# Changes to a helical minibinder against a PAC domain-containing protein

Target, a PAC domain-containing protein from the Bacteroidota/Chlorobiota group: MKIEISNGELVDKWTIVTIKLERIEDDAALENIRRESNLLTEGIQHLKVSNDLIGKLLEINIALWDVEDTLREMEGKQEFGEEFINTARSVYLLNDDRARIKKEINEQTNSLLVEEKSYKEYEVK

Starting binder, 78 residues: MTPEEKRKRKKRVLILFAQLNLQLFEVTLKSNGEVNEESQRDAQRLEDIIERMKRASDESFQAVVDEFERALKEAEAR

Here is the predicted structure of the unmutated complex.
């Protein structure tokens, strides 16, 4: 089965899968994730993405994973004060950064598919 | 985030980045039909350096990262 995605989305998934391989402990899940990692790496091998953009996207996705873990921990403790709010606001900011880096990857690699703007603000009828 | 937390995140980013490059090196060898004793030794060397990054002290960490980058360039030049 083939799914057409932008080069930025491909690299994004590639960095996320690598974080999963580090963080997830279930052996059955790890086997599936390694298979996905190999397929994504096959797609990446022919792209000329700069190390700078890969590193930035990896750092953003690591930060998002950590923020999500922190929010789940606070939810379990029912801690919804200022720290919770500030941590939750960082999700929005990190996702904006993530989208910007994916756009830069699309431009750098002349991606056939381009993922622009979130549909959250407007819909085209 | 504290300066120490930022430093720890940066180290983690560099280790995972090295792992991505090793994956890419290995997939590229397979795709090109270039898996042999020499390229397997190169892949093992790169993997060993990554394991050393994970164990490196704060003082030695960057030197081990630099070693990985040199070893990768040498392996790719073959």
């Amino acid at each position: 089965m083939k799914i057409e995605i932008s080069n930025g989305e491909l690299v994004d998934k590639w960095t996320i899968v690598t974080i999963k391989l580090e963080r997830i402990e279930d052996d059955a899940a790890l086997e599936n994730i390694r298979r996905e990692s190999n397929l994504l790496t096959e797609g990446i091998q022919h792209l000329k993405v700069s190390n700078d953009l890969i590193g930035k996207l990896l750092e953003i996705n690591i930060a998002l994973w950590d923020v999500e873990d922190t929010l789940r921990e606070m939810e379990g403790k029912q801690e919804f004060g200022e720290e919770f709010i500030n941590t939750a606001r960082s999700v929005y900011l990190l996702n904006d950064d993530r989208a910007r880096i994916k756009k830069e990857i699309n431009e750098q690699t002349n991606s056939l598919l381009v993922e622009e703007k979130s549909y959250k603000e407007y819909e085209v009828k | 985030m504290t300066p120490e937390e930022k430093r720890k995140r940066k180290k983690r980013v560099l280790i995972l980045f090295a792992q991505l490059n090793l994956q890419l090196f290995e997939v590229t060898l397979k795709s090109n039909g270039e898996v042999n004793e020499e390229s397997q030794r190169d892949a093992q060397r790169l993997e060993d350096i990554i394991e050393r990054m994970k164990r490196a002290s704060d003082e030695s960490f960057q030197a081990v990262v630099d070693e990985f980058e040199r070893a990768l360039k040498e392996a790719e030049a073959r």

The site lay across the target's helices. Target Trp14, Thr18, Ile19, Ile54, Leu58 and Ile62 formed a largely nonpolar middle, with charged Glu22, Arg23 and Asp66 toward one end and polar Ser37, Asn38, Thr41 and Gln45 toward the other. The binder met this surface with its first helix, which held every position discussed below. All structures and binding outcomes were computed, and none was measured.

## 1. R12Y and Q23L

With R12Y and Q23L, the binder's predicted hold on the target loosened sharply. Binder Arg12 had formed salt bridges with target Glu22 and Asp66, and binder Gln23 a hydrogen bond with target Ser37. The mutant could not be placed reliably, so its contacts were unknown. Both changes removed polar pairings, and either could have been responsible. The starting sequence remained the working design.

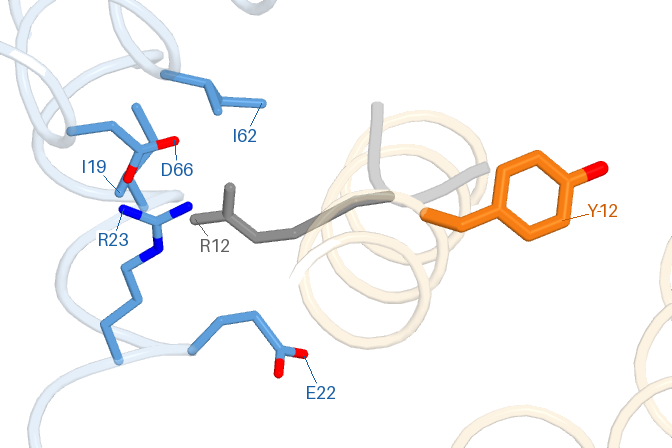
R12Y near target Glu22, Arg23 and Asp66, with the old side chain in gray, the new one in orange and target residues in blue. Dashes in these pictures mark polar contacts in a single prediction; the description keeps to bonds found in a majority of the models.

## 2. Q23A and V27A

Judged against the working design, Q23A and V27A conferred essentially no change in predicted binding. Binder Gln23 had bonded to target Ser37, and binder Val27 had rested on target Thr41 and Glu42. Both alanines only grazed Thr41, with Ala27 also near target Gln45, and binder Ser31 lost its hydrogen bond to Gln45. This end of the interface apparently tolerated trimming. Neither change was kept.

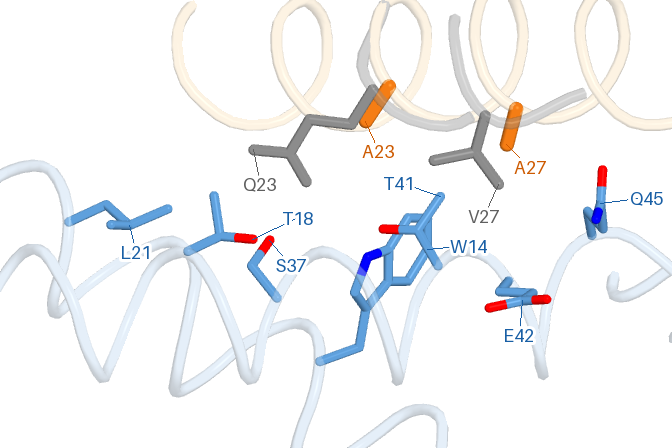
Q23A and V27A near target Ser37, Thr41, Glu42 and Gln45.

## 3. L20M

The L20M mutant was predicted to bind the target better. Binder Leu20 had lain against target Trp14 and Thr18, and methionine kept both while also reaching Thr15 and Leu58. Its longer, unbranched side chain probably fitted the nonpolar middle more fully. Binder Gln23 also gained hydrogen bonds to target Asn38 and Thr41. This mutant became the working design.

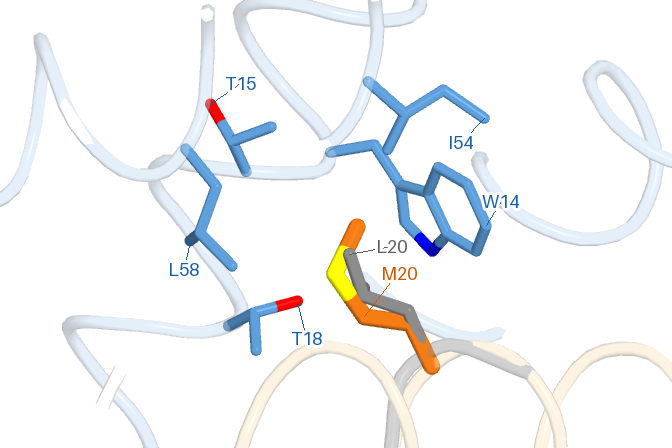
L20M among target Trp14, Thr15, Thr18 and Leu58.

## 4. K10M and L16M

For K10M and L16M, the bottom line was poorer predicted binding. Binder Lys10 had formed a salt bridge with target Glu59, which the uncharged methionine merely brushed. At binder position 16, methionine kept leucine's contacts with target Glu22 and Leu58 but exchanged Thr18 for Ile19 and Ile62. The lost charge pair was a plausible cause, though the altered packing could not be excluded. Both changes were dropped.

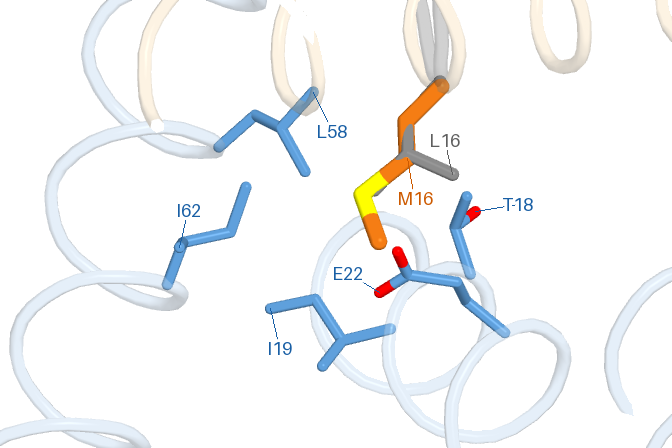
L16M among target Thr18, Ile19, Glu22, Leu58 and Ile62.

## 5. R9Y and S31N

The computed effect of R9Y and S31N on binding was strongly detrimental. Binder Arg9 had lain across target Ile62 and Ala63 and paired with Asp66, whereas tyrosine kept only Ile62. Binder Ser31 had hydrogen-bonded to target Gln45, whereas asparagine just skimmed Gln45 and Glu42. Since that hydrogen bond had vanished harmlessly in mutant 2, the lost salt bridge seemed the likelier cause. The working design stayed as it was.

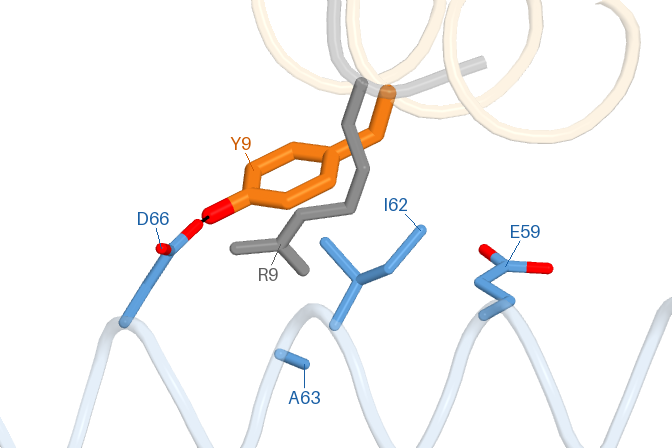
R9Y beside target Ile62, Ala63 and Asp66.

## 6. N21R and T28Q

After N21R and T28Q, the binder was expected to bind more tightly. Binder Asn21 had made no steady contact, and arginine came only lightly against target Asn51. Binder position 28 grazed target Gln45 both before and after, while binder Leu16 lost contact with target Leu58. These contacts did not explain the gain, although arginine and glutamine generally favor a helix more than asparagine and threonine do. Both changes entered the working design.

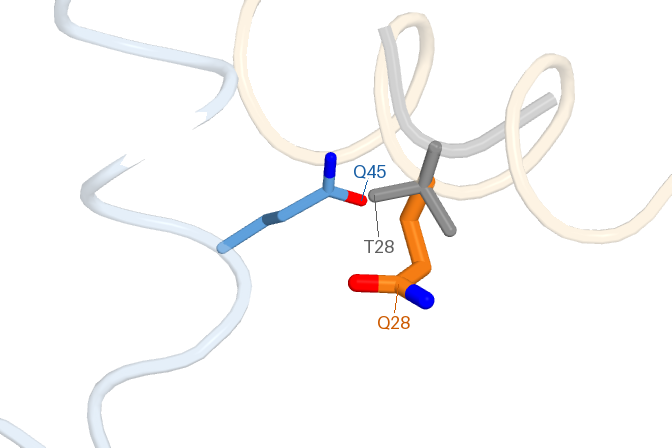
T28Q beside target Gln45.

## 7. V13F and F17L

With V13F and F17L, the modelled hold on the target was about unchanged. At binder position 13, phenylalanine kept valine's contacts with target Leu58, Glu59 and Ile62 and added Gly55. At binder position 17, leucine gave up the ring's packing against target Asn51 and Ile54 for glancing contacts with Ile54, Gly55 and Leu58. Binder Gln23 gained a hydrogen bond to target Trp14. Gains and losses may have cancelled, and the pair was not kept.

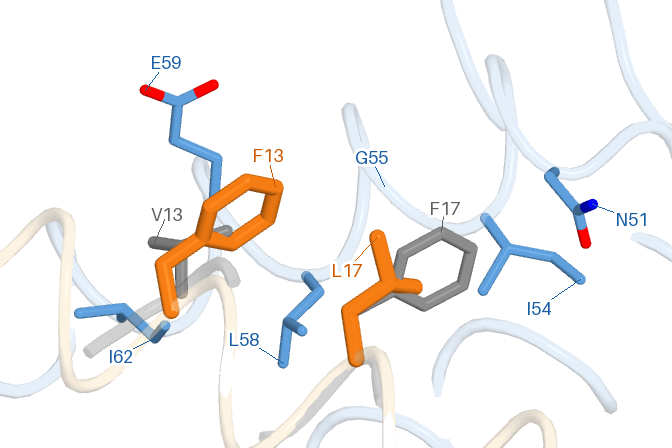
V13F and F17L along target Asn51, Ile54, Gly55, Leu58 and Ile62.

## 8. K8A

Relative to the working design, K8A conferred no appreciable change in predicted binding. Neither lysine nor alanine at binder position 8 touched the target steadily, so there was presumably little to gain or lose. Lys8 was retained.

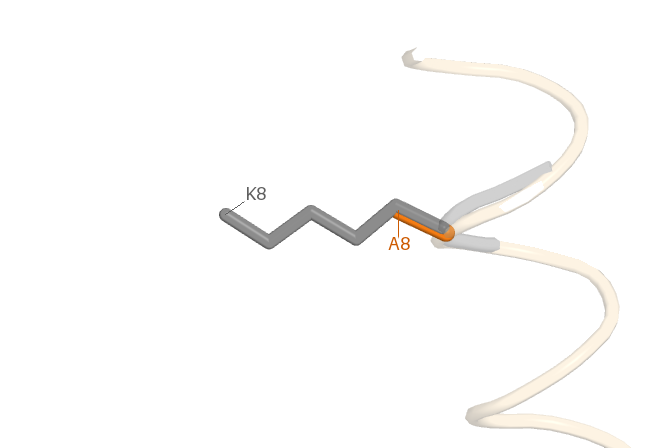
K8A, with no target residue close enough to be drawn.

## 9. F17L and Q19R

The mutant with F17L and Q19R was predicted to bind the target far worse. Binder Phe17 had rested on target Asn51 and Ile54, while binder Gln19 had no steady partner. No dependable binding arrangement emerged for the mutant. Leu17 had been tolerated in mutant 7, which cast suspicion on Arg19, although Phe13 might have compensated there. Both changes were discarded.

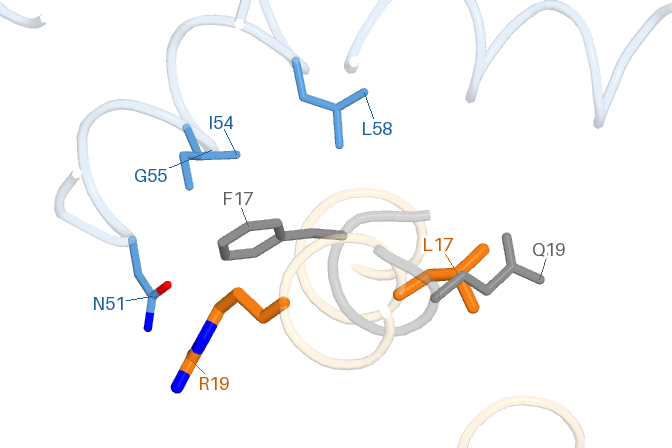
F17L and Q19R, with the mutant laid onto the earlier design's pose near target Asn51, Ile54 and Leu58.

## 10. Q23E

The bottom line on Q23E was that predicted binding was largely unaffected. Binder Gln23 had hydrogen-bonded to target Ser37, Asn38 and Thr41. Glutamate lost the Asn38 bond but kept the others and nestled against Ser37 and Thr41. Similar in shape and able to accept hydrogen bonds from both hydroxyls, it seemed an adequate substitute. The working design kept Gln23.

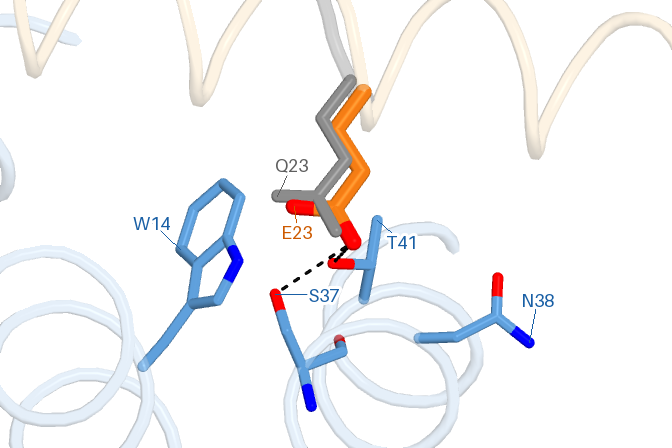
Q23E beside target Ser37, Asn38 and Thr41.

## 11. V27Q

The computed effect of V27Q on binding was neutral. Like valine, glutamine at binder position 27 lay against target Thr41 and Glu42, and it also reached Gln45. Binder Gln23 gained a hydrogen bond to target Trp14. Together with the earlier alanine, this suggested that the position was undemanding about size and polarity. Val27 stayed.

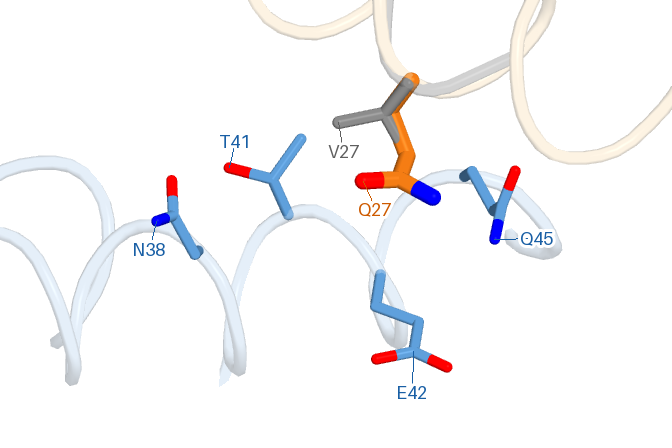
V27Q against target Thr41, Glu42 and Gln45.

## 12. R12E and F17H

After R12E and F17H, the binder likely bound more tightly, according to the prediction. Binder Arg12 had paired with target Glu22 and Asp66 but sat close to the like charge of target Arg23. Glutamate instead formed a salt bridge with Arg23 and leaned on target Ile62. Binder His17 preserved phenylalanine's contacts with target Asn51 and Ile54, using a more polar ring.

Elsewhere, binder Leu16, Met20 and Arg21 settled against target Ile19, Ile54 and Asn51, respectively, while binder Val13 lost target Ile62. Relief of repulsion or closer seating might have helped, but neither change was isolated. Both were carried into the working design.

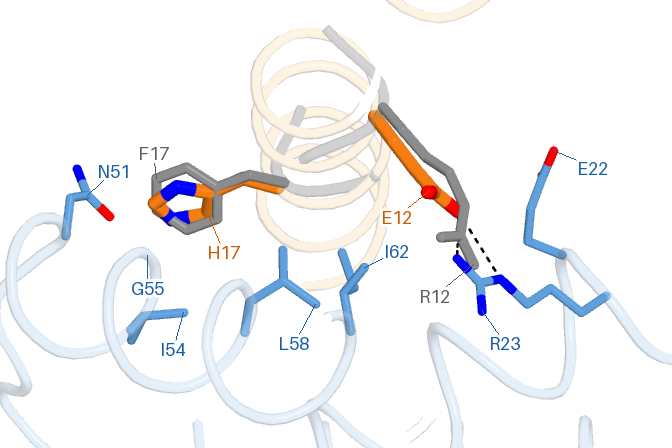
R12E and F17H near target Glu22, Arg23, Asn51, Ile54 and Ile62.

## 13. R9I and Q28Y

With R9I and Q28Y, the predicted hold on the target weakened greatly. Binder Arg9 had covered target Ile62 and Ala63 and paired with Asp66, while binder Gln28 had only brushed target Gln45. The mutant's position on the target was too uncertain to assign contacts. Isoleucine could not form the salt bridge, echoing mutant 5, though Tyr28 might also have contributed. Neither change was kept.

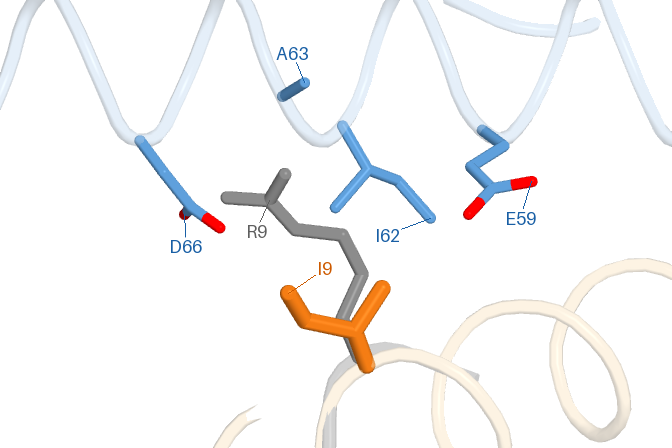
R9I, with the mutant laid onto the earlier design's pose beside target Ile62, Ala63 and Asp66.

## 14. L24A and V27A

Compared with the working design, L24A and V27A conferred diminished predicted binding. Binder Leu24 and Val27 had both lain against target Thr41 and Gln45, with Val27 also on Glu42. The binder now adopted a different pose, putting Ala24 on target Glu22 and Ala27 on target Ile62. Because Ala27 had been tolerated in mutant 2, Leu24 was probably the more important for keeping the helix in place. The pair was dropped.

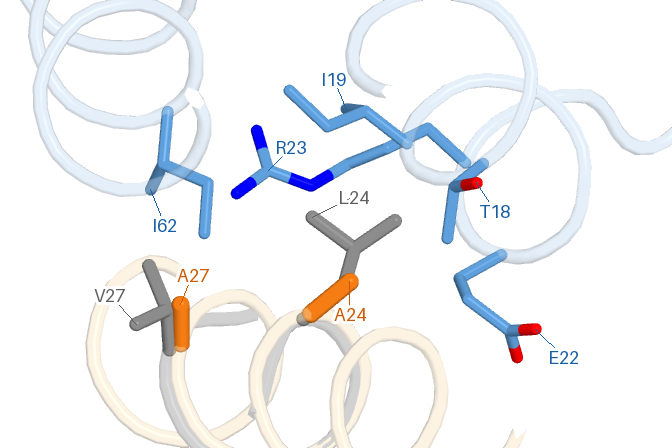
L24A and V27A, with the old binder laid onto the new pose near target Glu22 and Ile62.

## 15. E12D and Q23I

The mutant with E12D and Q23I was computed to bind the target much worse. Binder Glu12 had paired with target Arg23, and binder Gln23 had bonded to target Ser37, Asn38 and Thr41. The pose shifted, and neither new residue made steady contact. Binder His17, Leu24 and Val27 also lost target Ile54, Thr41 and Glu42, respectively. A branched, nonpolar isoleucine may have been a poor fit for that polar patch. The working design was unchanged.

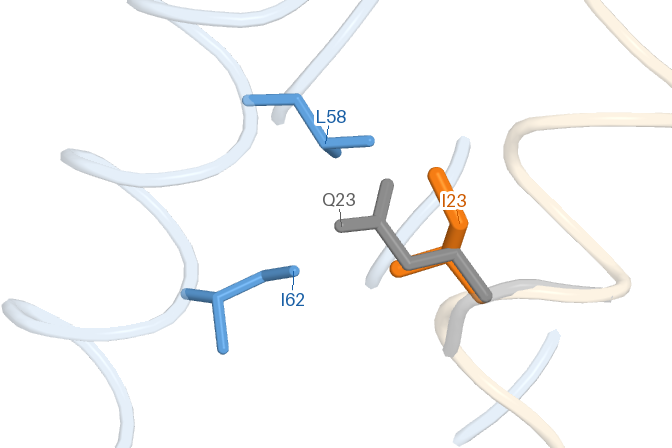
Q23I, with the old binder laid onto the new pose near target Leu58 and Ile62.

## 16. E12K and V13L

For E12K and V13L, the bottom line was about the same predicted binding. Binder Lys12 paired with target Glu22, replacing glutamate's contacts with Arg23 and Ile62. Binder Leu13 extended valine's contact with target Glu59 to Leu58 and Ile62. Among other adjustments, binder His17 left target Ile54 and bonded to the backbone of Asn51. Position 12 apparently could find a partner with either charge, though Leu13 might have masked a cost. Neither change was adopted.

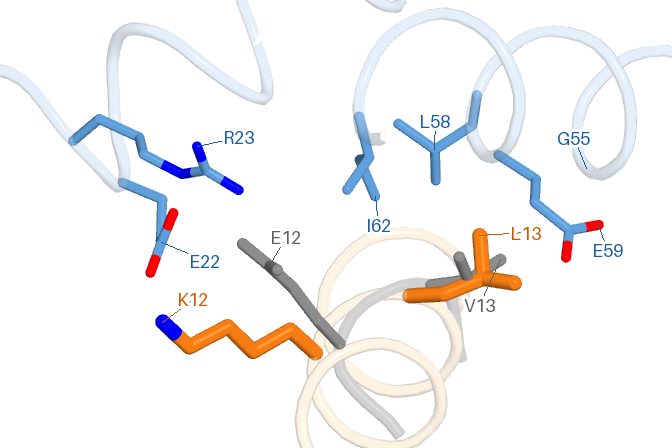
V13L and E12K near target Glu22, Arg23, Leu58, Glu59 and Ile62.

## 17. E12D

The modelled effect of E12D on binding was neutral. The shorter aspartate kept the salt bridge with target Arg23 and gave up target Ile62, which binder Val13 picked up. Since E12D was harmless alone, the loss in mutant 15 pointed to Q23I, by itself or in combination. Glu12 was retained.

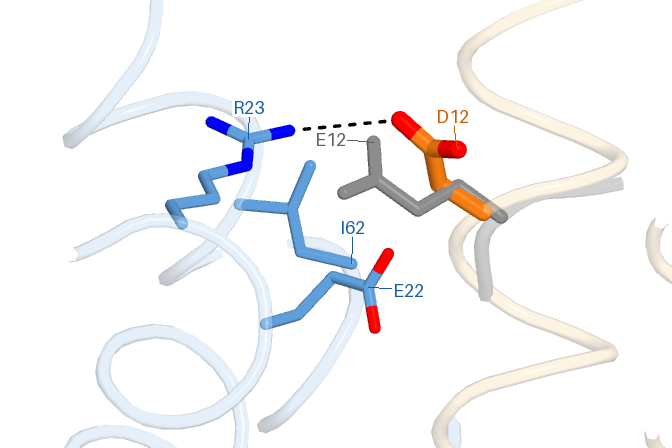
E12D near target Glu22, Arg23 and Ile62.

## 18. M20F and S31D

After M20F and S31D, the binder was expected to bind far more loosely. Binder Met20 had reached target Trp14, Thr15, Thr18, Ile54 and Leu58, whereas phenylalanine met only Trp14. Binder Asp31 preserved serine's hydrogen bond to target Gln45. Binder Gln28 gained a bond to the Gln45 backbone, and binder Arg21 lost target Asn51. The rigid ring probably could not fit where methionine had, though the added negative charge might also have mattered. Both changes were discarded.

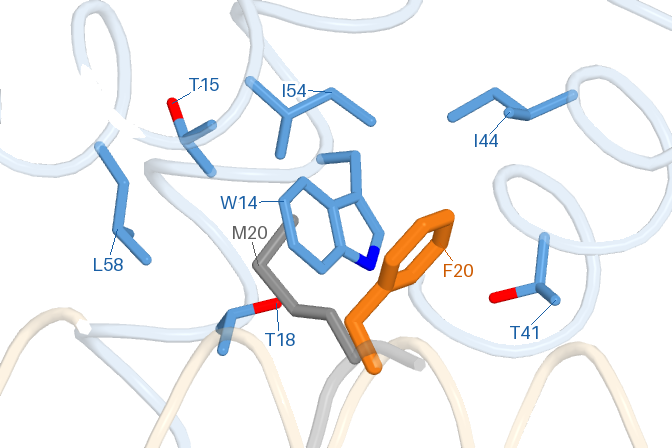
M20F among target Trp14, Thr15, Thr18, Ile54 and Leu58.

## 19. H17L and Q19R

With H17L and Q19R, the predicted hold on the target slackened markedly. Binder His17 had rested on target Asn51 and Ile54, and binder Gln19 had grazed target Glu22. As with the same pair of residues in mutant 9, no trustworthy pose was found. Arg19 was again suspect, but it was never tried apart from Leu17. Neither change was kept.

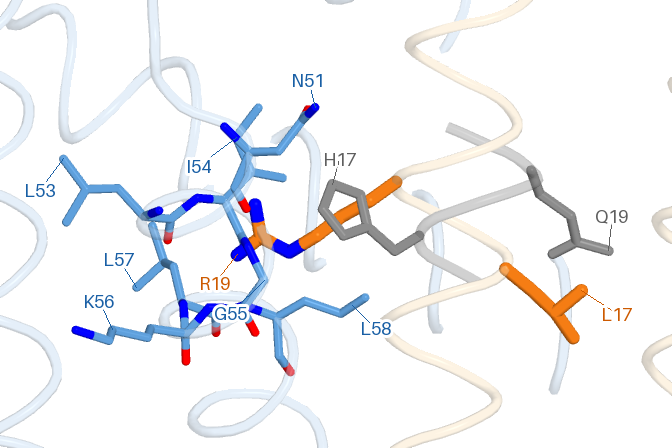
H17L and Q19R, with the mutant laid onto the earlier design's pose near target Asn51, Ile54 and Leu58.

## The final design and what the target favored

The best design was mutant 12, which carried R12E, F17H, L20M, N21R and T28Q. It had a confidently modelled interface and was predicted to bind far better than the starting design.

Final binder: MTPEEKRKRKKEVLILHAQMRLQLFEVQLKSNGEVNEESQRDAQRLEDIIERMKRASDESFQAVVDEFERALKEAEAR

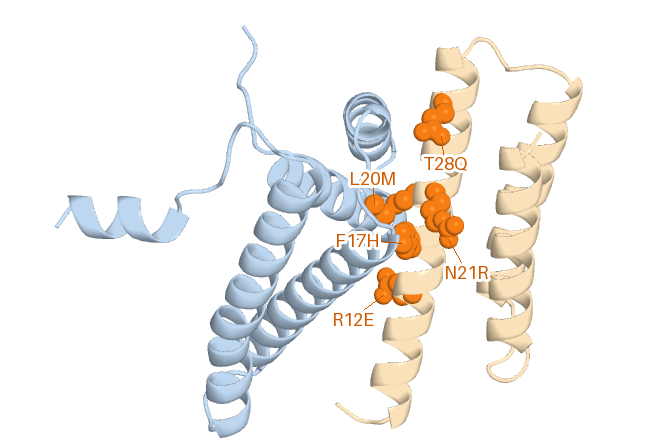
The final complex, with the target in pale blue, the binder in pale orange and side chains that differ from the start as orange spheres.

The predictions favored a helix with flexible, nonpolar methionine at binder position 20, reaching across target Trp14, Thr18, Ile54 and Leu58. L20M was the only change shown to help on its own. Binder Leu16 and Leu24 flanked it, and a ring at position 17, histidine in the best design, covered target Asn51 and Ile54.

At one end, the predictions favored keeping binder Arg9 for target Asp66, and probably binder Lys10 for target Glu59. Binder position 12 suited a charged residue, with glutamate or aspartate pairing with target Arg23 and lysine with Glu22. At the other end, binder position 23 suited glutamine or glutamate against target Ser37 and Thr41, though alanine was tolerated early on. Binder Arg21 and Gln28 helped as a pair, while positions 8, 13 and 27 appeared permissive.

The predictions argued against replacing binder Arg9 with an uncharged residue, shrinking Leu24, placing phenylalanine at position 20, putting leucine or isoleucine at position 23, and combining Leu17 with Arg19. Each of these cautions was inferred from mutants carrying paired changes.